User: The target is a contact-dependent growth inhibition system immunity protein from Brenneria.

Target sequence: MFSRLIPLWAKSNKQKYSSVKTLIGVFFGPDYDIFGQDINEIMINYTSTVNDASRAILRDQLNALLDIQDDAELDSIMSELAENQFRPEPWGETWRSYLSKIKNYLV

Starting nanobody, numbered sequentially: QVQLQESGGGLVQAGGSLRLSCAASGNTSNLFAMGWYRQAPGKEREFVAGIIIIRIRYADSVKGRFTISRDNAKNTVYLQMNSLKPEDTAVYYCAALSLQEMEFYWGQGTQVTVSS

Here is the predicted structure of the unmutated complex.
Amino acid sequence: MFSRLIPLWAKSNKQKYSSVKTLIGVFFGPDYDIFGQDINEIMINYTSTVNDASRAILRDQLNALLDIQDDAELDSIMSELAENQFRPEPWGETWRSYLSKIKNYLV
Amino acid sequence: QVQLQESGGGLVQAGGSLRLSCAASGNTSNLFAMGWYRQAPGKEREFVAGIIIIRIRYADSVKGRFTISRDNAKNTVYLQMNSLKPEDTAVYYCAALSLQEMEFYWGQGTQVTVSS
């Protein structure tokens, strides 16, 4: 109830993109191997684990991030969210290509 | 919330077998993943085997030798380790993940030592 009175422009990046932060920190965190060895396997396990409402929230946050046209700005936000625990490059991705791939699992 | 207790570690000759157990207690109703990691001295912790809901995964280095299983009634997972090699020597940790907290729980670890 109280949180509904906080406008989006007052939220931090970690609050604004909390579902993305959780995905990166848990499912793509240092112990990700229990979920899978590539983005496809990990995302299959993610989507079979969380409910429709959670998937919709994540999709909306991914859309907001992908609407950021400046790659340097996107990289800065994603580096903050990842807390230096995850980088897309070892997975063969950029931040933008990674987020686009993740989004495709959230129809 | 969730406590994990490993058992079954010990010393075994190469080619031998051991069976590890991990019992979960506390608020276990939201556990969706349980599995095993291991850490040898001077190495990073590495994945061994896991069960996520109904899917089973193994690290390539243990496929065909190790079998993970679950007692659905007891929130207990087992790791049957056959054809053990000295390279399997490590502390073996049980891990579990809760849907509600989205955080890993870890046991204290059990030592497995395989002598050649």
């Amino acid at each position: 109830m109280f949180s509904r009175l906080i406008p989006l422009w007052a939220k931090s990046n970690k609050q604004k993109y909390s579902s993305v932060k959780t995905l990166i920190g848990v499912f793509f965190g240092p112990d990700y191997d229990i979920f899978g060895q590539d983005i496809n396997e990990i995302m299959i396990n993610y989507t079979s684990t969380v409910n429709d409402a959670s998937r919709a929230i994540l999709r909306d946050q991914l859309n907001a991030l992908l609407d950021i046209q400046d790659d340097a700005e996107l990289d800065s936000i994603m580096s903050e969210l990842a807390e230096n625990q995850f980088r897309p490059e070892p997975w063969g991705e950029t931040w933008r290509s990674y987020l686009s791939k993740i989004k495709n699992y959230l129809v | 919330q969730v406590q994990l207790q490993e058992s079954g570690g010990g010393l075994v000759q190469a080619g031998g077998s051991l069976r590890l157990s991990c019992a979960a207690s506390g608020n276990t109703s939201n556990l969706f993943a349980m599995g095993w990691y291991r850490q040898a001295p001077g190495k990073e912790r590495e994945f061994v085997a896991g069960i996520i809901i109904i899917r089973i995964r193994y690290a390539d280095s243990v496929k065909g030798r190790f079998t993970i299983s679950r007692d659905n009634a007891k929130n207990t997972v087992y790791l049957q380790m056959n054809s053990l090699k000295p390279e399997d020597t490590a502390v073996y940790y049980c891990a579990a993940l809760s849907l509600q907290e989205m955080e890993f729980y870890w046991g204290q670890g059990t030592q497995v030592t395989v002598s050649s």

Reply: All structures and outcomes here are computed predictions, unverified by experiment.

User: The first mutant combines G50I, R57N and L97M. Binder G50 grazes target I34, R57 hydrogen-bonds to target D33's backbone and touches G36, and L97 meets target V26 and F35. Is it predicted to be a stronger binder?

Reply: No, it is predicted to be much weaker, with no reliable pose. Asparagine may be too short to replace arginine, though any of the three mutations could be responsible.

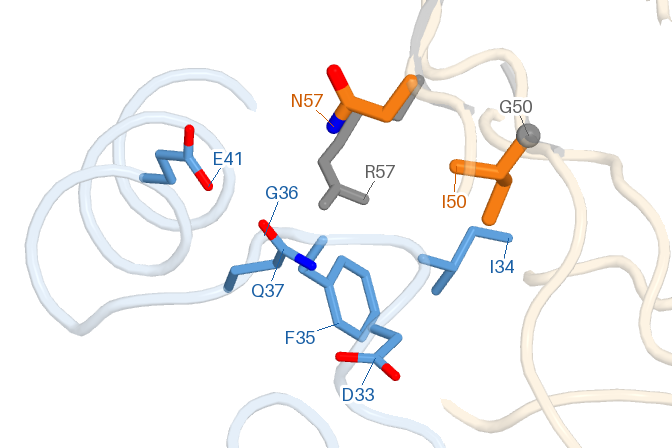
R57N and G50I overlaid on the parent's pose, with old side chains gray, new ones orange and target residues, including D33 and I34, blue. Here and below, any dashes link polar atoms that lie close in one sampled model; the text counts only contacts that most of the models share.

User: Do R57Y and F104V make the modelled binder stickier? F104, in CDR3, lies against target D31, I34 and F35.

Reply: No, far less sticky in the prediction, with no clear placement. Losing both arginine's hydrogen bond and phenylalanine's broad surface may explain it.

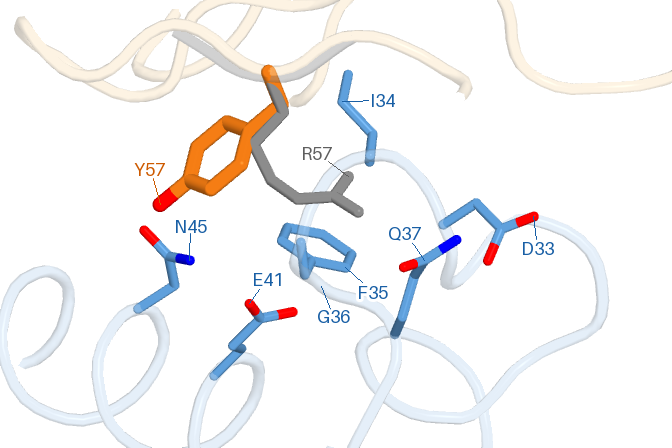
R57Y overlaid on the parent's pose near target D33 and G36.

User: Is the binder improved by G50D and R57P, both in CDR2?

Reply: It appears not; predicted binding worsens, and the pose is uncertain. Aspartate may put charge beside hydrophobic target I34, while proline cannot donate a hydrogen bond.

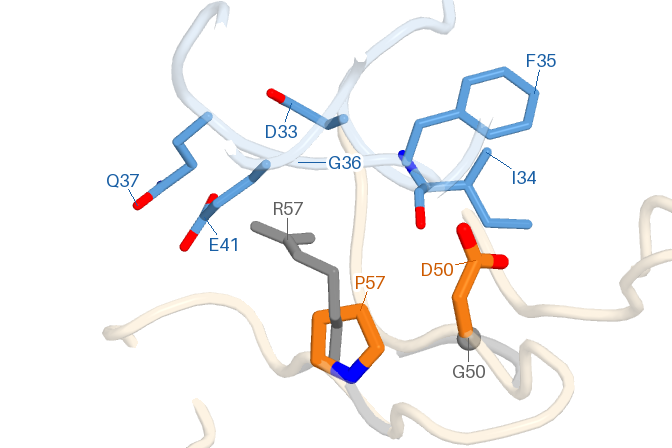
R57P and G50D overlaid on the parent's pose near target D33 and I34.

User: Binder A33 skims target I34, I52 contacts target I34, F35 and N45, and L99 touches target T49. Is the A33S, I52N, L99F mutant expected to bind more tightly than the parent sequence?

Reply: No; computed binding is weaker, without a dependable pose. Polar side chains at 33 and 52 may suit the greasy target I34 and F35 poorly.

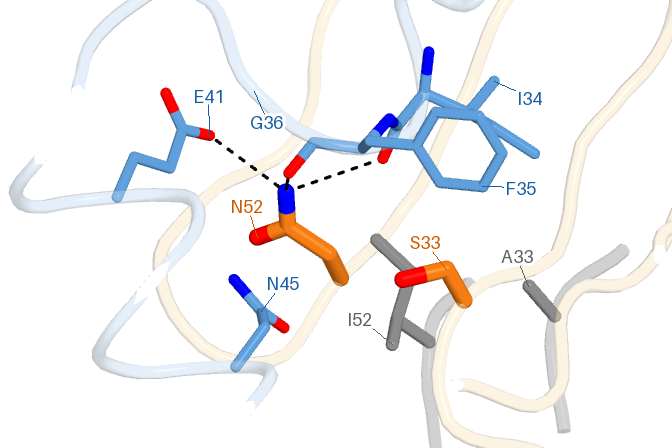
I52N and A33S beside target I34, F35 and N45.

User: Assess whether G35Y with R57K is likely to gain or lose affinity. Binder G35 only brushes target I34.

Reply: It is likely to lose a great deal, and no convincing pose emerges. Tyrosine may crowd the interface, and lysine keeps arginine's charge but not its hydrogen-bonding geometry.

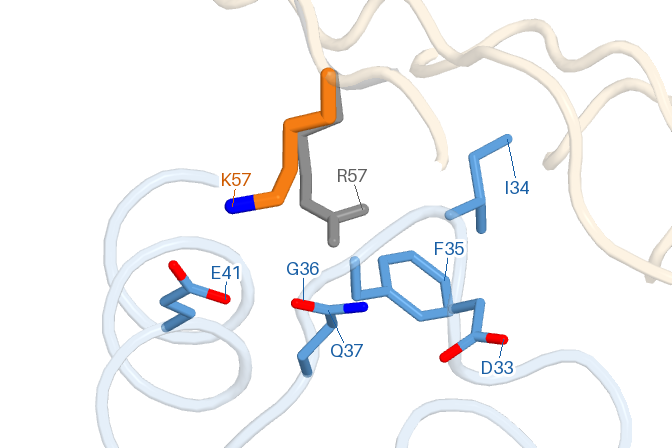
R57K overlaid on the parent's pose near target D33 and E41.

User: Predict the direction in which I52V and L99R shift affinity. They alter the contacts with target I34, F35, N45 and T49.

Reply: Upward; affinity likely rises, and this becomes the parent sequence. V52 keeps isoleucine's contacts, R99 hydrogen-bonds to target T49's backbone, and binder I53 now meets target S48. The added bond plausibly helps, though neither mutation is tested alone.

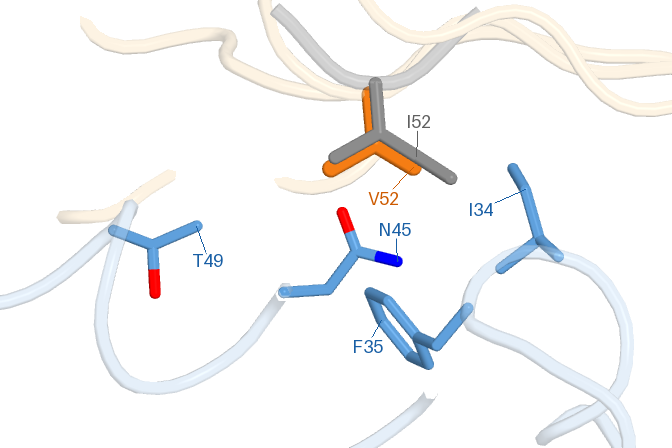
I52V beside target I34, F35 and N45.

User: Is the I53V, L97S mutant predicted to be a stronger binder? I53 rests on target S48, and L97 on target V26 and F35.

Reply: No, it is predicted to be far weaker, with no settled pose. Both side chains shrink, and polar serine probably covers target V26 and F35 poorly.

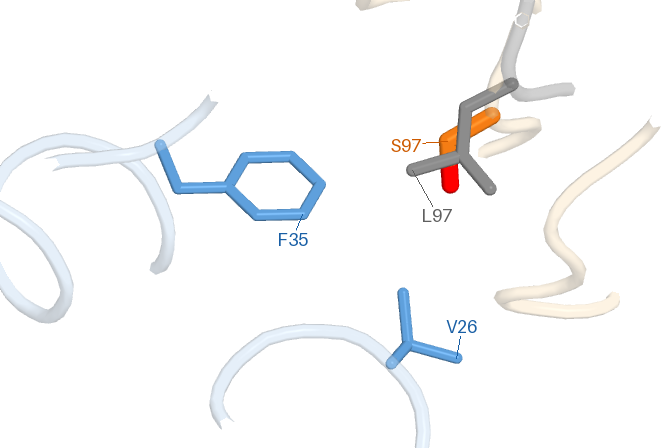
L97S beside target V26 and F35.

User: Do M34V, R57P and L97M make the modelled binder stickier? Binder M34 scarcely reaches target I34, while R57 holds target D33's backbone.

Reply: No, it is modelled as much less sticky and cannot be placed reliably. Proline removes the arginine bond and may distort the binder's backbone.

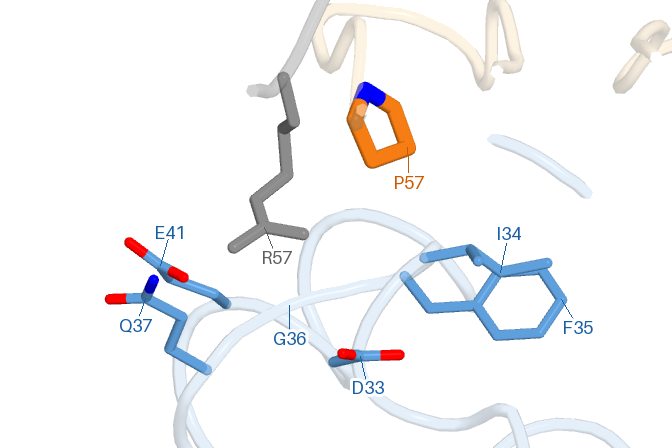
R57P near target D33 and G36.

User: Is the binder improved by A33L, at the edge of target I34, together with R57S?

Reply: It appears not; predicted binding worsens sharply, leaving the pose unresolved. Serine probably cannot reach target D33, and leucine may not fit in alanine's place.

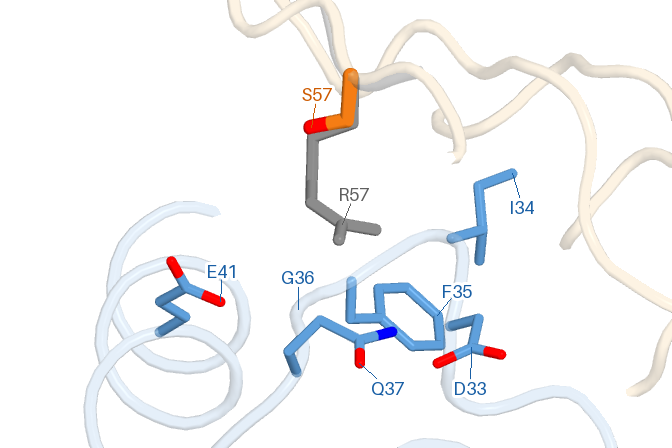
R57S overlaid on the parent's pose near target D33 and G36.

User: Is M34R with F104H expected to bind more tightly than the parent sequence? Both old residues border target I34, F104 more closely.

Reply: No; computed binding is far weaker, with no trustworthy pose. Histidine offers less hydrophobic surface, and arginine at 34, a position that usually faces inward, may disturb the nanobody's core.

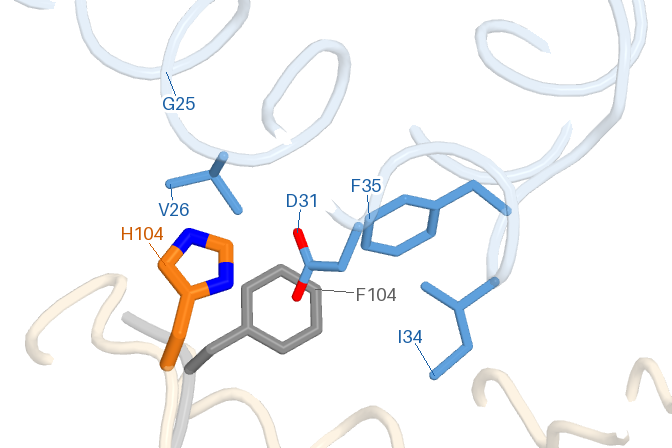
F104H beside target D31, I34 and F35.

User: Assess whether L97F with F104H is likely to gain or lose affinity. Both old residues contact target F35.

Reply: It is likely to lose heavily. F97 reaches target V26, I34 and F35, but H104 merely grazes target D31, and binder I53 leaves target S48. A ring at 97 apparently cannot make up for the packing lost at 104.

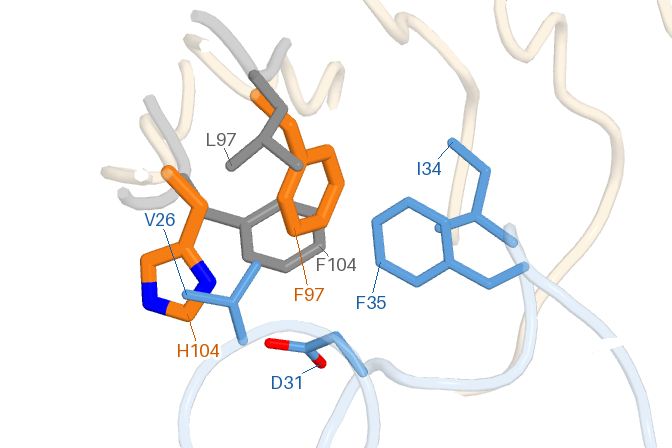
L97F and F104H beside target V26, D31, I34 and F35.

User: Predict the direction in which L97V and F104W, at those same positions, shift affinity.

Reply: Upward; affinity likely rises, and both join the parent sequence. W104 keeps phenylalanine's contacts, adds target V26 and hydrogen-bonds to its backbone. V97 touches the target only lightly, while binder M102 gains target V26. Tryptophan's larger ring and NH donor probably help, with valine perhaps making room.

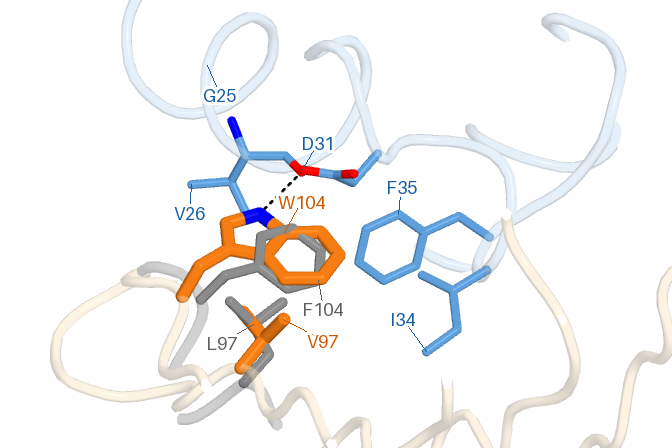
F104W and L97V beside target V26, D31, I34 and F35.

User: Is the G50A, R55W mutant predicted to be a stronger binder? G50 lightly touches target I34, and R55 target I44 and N45.

Reply: No, it is predicted to be much weaker. Yet A50 presses on target I34, W55 covers target E41, I44 and N45, and binder Y37 and I53 gain contacts. These contacts do not explain the loss.

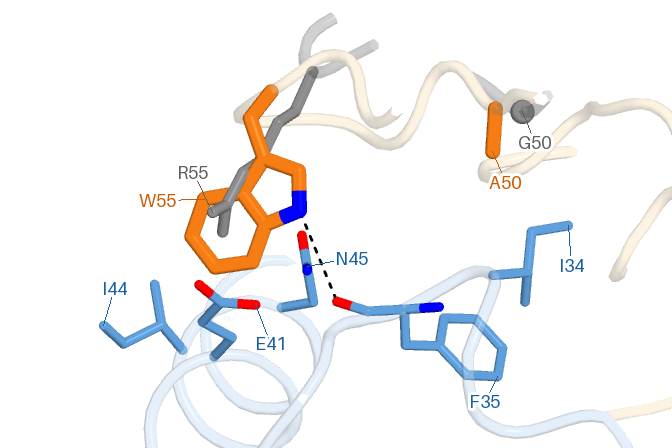
R55W and G50A beside target I34, E41, I44 and N45.

User: Do R57L and R99P make the modelled binder stickier? The arginines bond to the backbone of target D33 and T49 respectively, and R57 now also pairs with target E41.

Reply: No, far less sticky by prediction, with no definite pose. Neither new side chain can form hydrogen bonds or salt bridges, which probably costs two anchors.

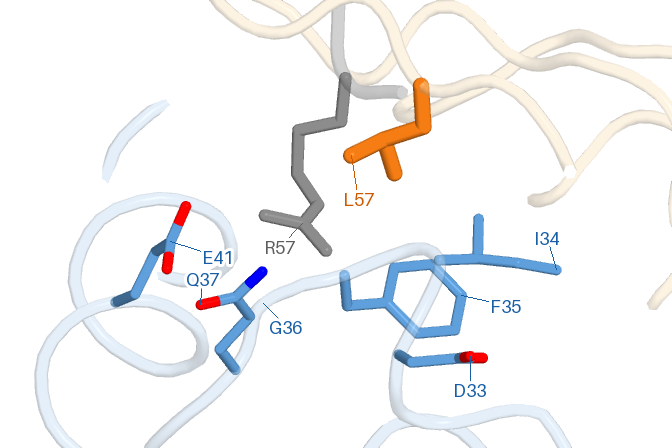
R57L near target D33, G36 and E41.

User: Is the binder improved by M34R, I53H and R99A? The old residues sit by target I34, S48 and T49 respectively.

Reply: It appears not; predicted binding worsens greatly. R34 makes no lasting contact, H53 touches target N45 and hydrogen-bonds to S48, A99 meets target Y46, and binder R55 pairs with target E41. Losing R99's backbone bond or burying charge at 34 may outweigh these gains.

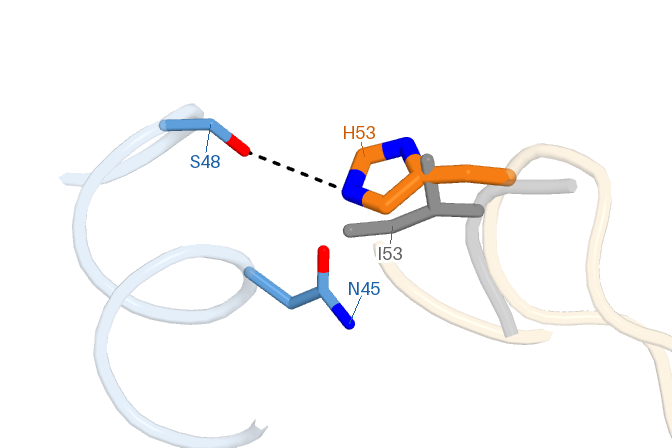
I53H near target N45 and S48, with the parent overlaid on the mutant's pose.

User: Is the N30G, I53F, I54D mutant expected to bind more tightly than the parent sequence? Only I53 has a steady contact, with target S48.

Reply: Yes, it is predicted to bind more tightly and becomes the parent sequence. F53 spans target S48 and T49, V97 settles against target F35, and R99's backbone bond moves to target S48, although M102 loses target V26. The broader ring may help, but G30 and D54, still without steady contacts, could act indirectly.

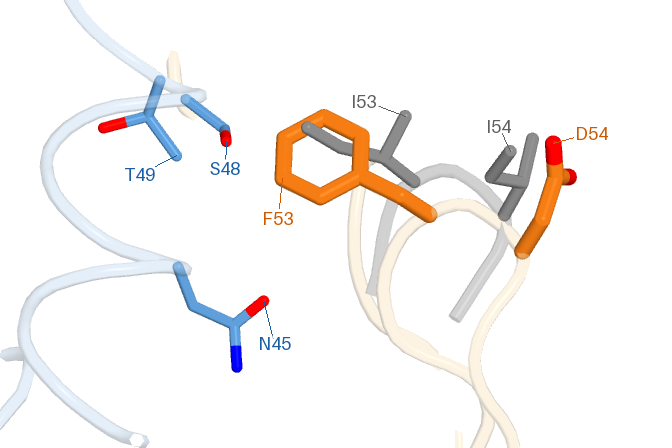
I53F and I54D near target N45, S48 and T49.

User: Assess whether Q100S with W104F is likely to gain or lose affinity. Q100 has no stable contact, while W104 bonds to target V26's backbone.

Reply: It is likely to lose affinity. S100 stays uninvolved, and F104 still covers target V26, D31, I34 and F35 but lacks the hydrogen bond, a plausible cause. Binder R57 also loses a salt bridge to target D33, and R99 its bond to target S48.

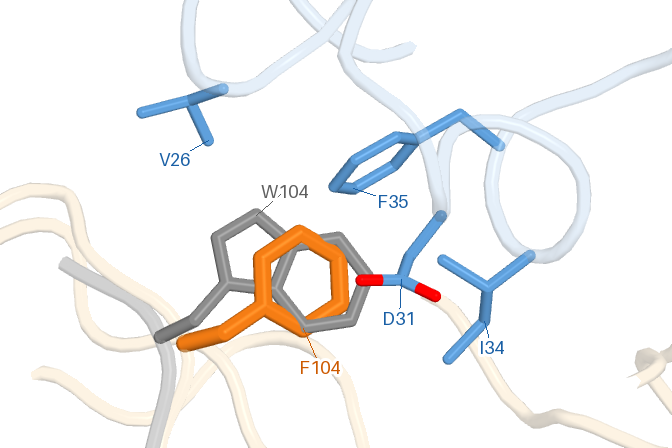
W104F beside target V26, D31, I34 and F35.

User: Predict the direction in which A33F and W104V shift affinity. A33 skims target I34 and F35, which W104 also contacts.

Reply: Downward; affinity likely drops steeply. The binder adopts a different pose, with F33 on target E89 and P90, and V104 on target R87 and E89. Adding bulk at 33 while removing the large ring probably spoils the original fit.

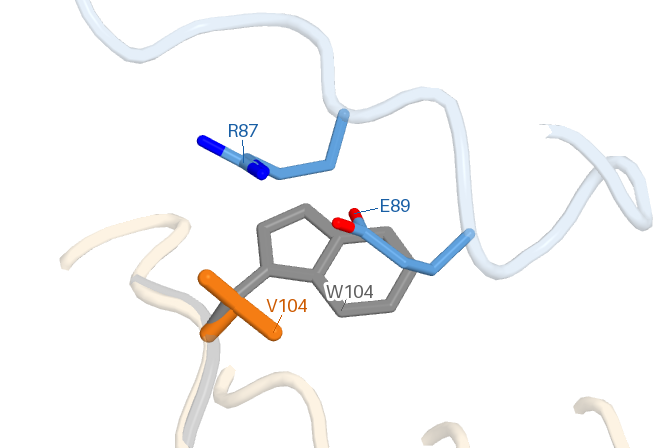
W104V near target R87 and E89, with the parent overlaid on the mutant's pose.

User: Is the F53H, W104F mutant predicted to be a stronger binder? F53 covers target S48 and T49, and W104 holds target V26.

Reply: No, it is predicted to be far weaker, with no reliable pose. W104F does less harm when paired with Q100S, suggesting that the smaller, more polar histidine adds to the loss.

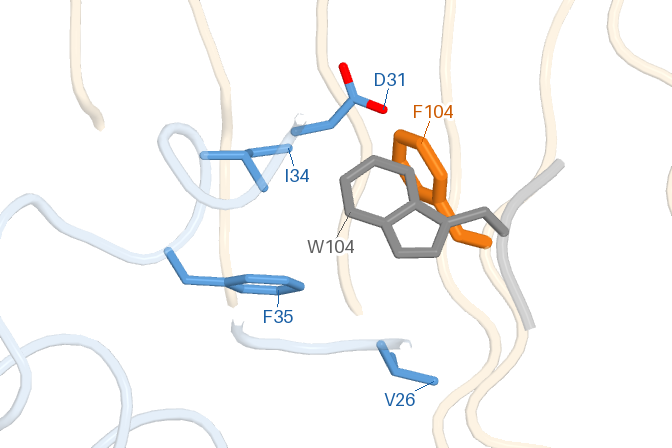
W104F overlaid on the parent's pose near target V26, I34 and F35.

User: Which design is best overall, and what does this target want from a binder?

Reply: The best carries N30G, I52V, I53F, I54D, L97V, L99R and F104W. It is predicted to bind far better than the start, with a confidently modelled interface.

Final sequence: QVQLQESGGGLVQAGGSLRLSCAASGNTSGLFAMGWYRQAPGKEREFVAGIVFDRIRYADSVKGRFTISRDNAKNTVYLQMNSLKPEDTAVYYCAAVSRQEMEWYWGQGTQVTVSS

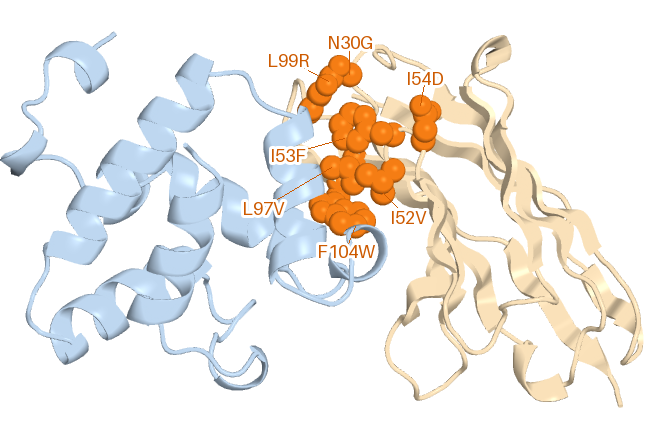
The final complex, with the target pale blue, the binder pale orange and mutated side chains as orange spheres.

The predictions favor hydrophobic cover for target V26, F27, I34 and F35, supplied by binder F32, F47, V52, V97, M102 and W104. Tryptophan appears to suit 104 because it both packs and donates a hydrogen bond. Compact valines fit at 52 and 97, and phenylalanine at 53 covers target S48 and T49.

Around this patch, they favor long polar side chains: binder Y37 and R45 at target D31, R57 at target D33, R55 at target N45, and R99 at target S48. They disfavor replacing R57, putting smaller residues at 104, or enlarging binder A33, G35 and G50, although each warning rests on mutations made in combination.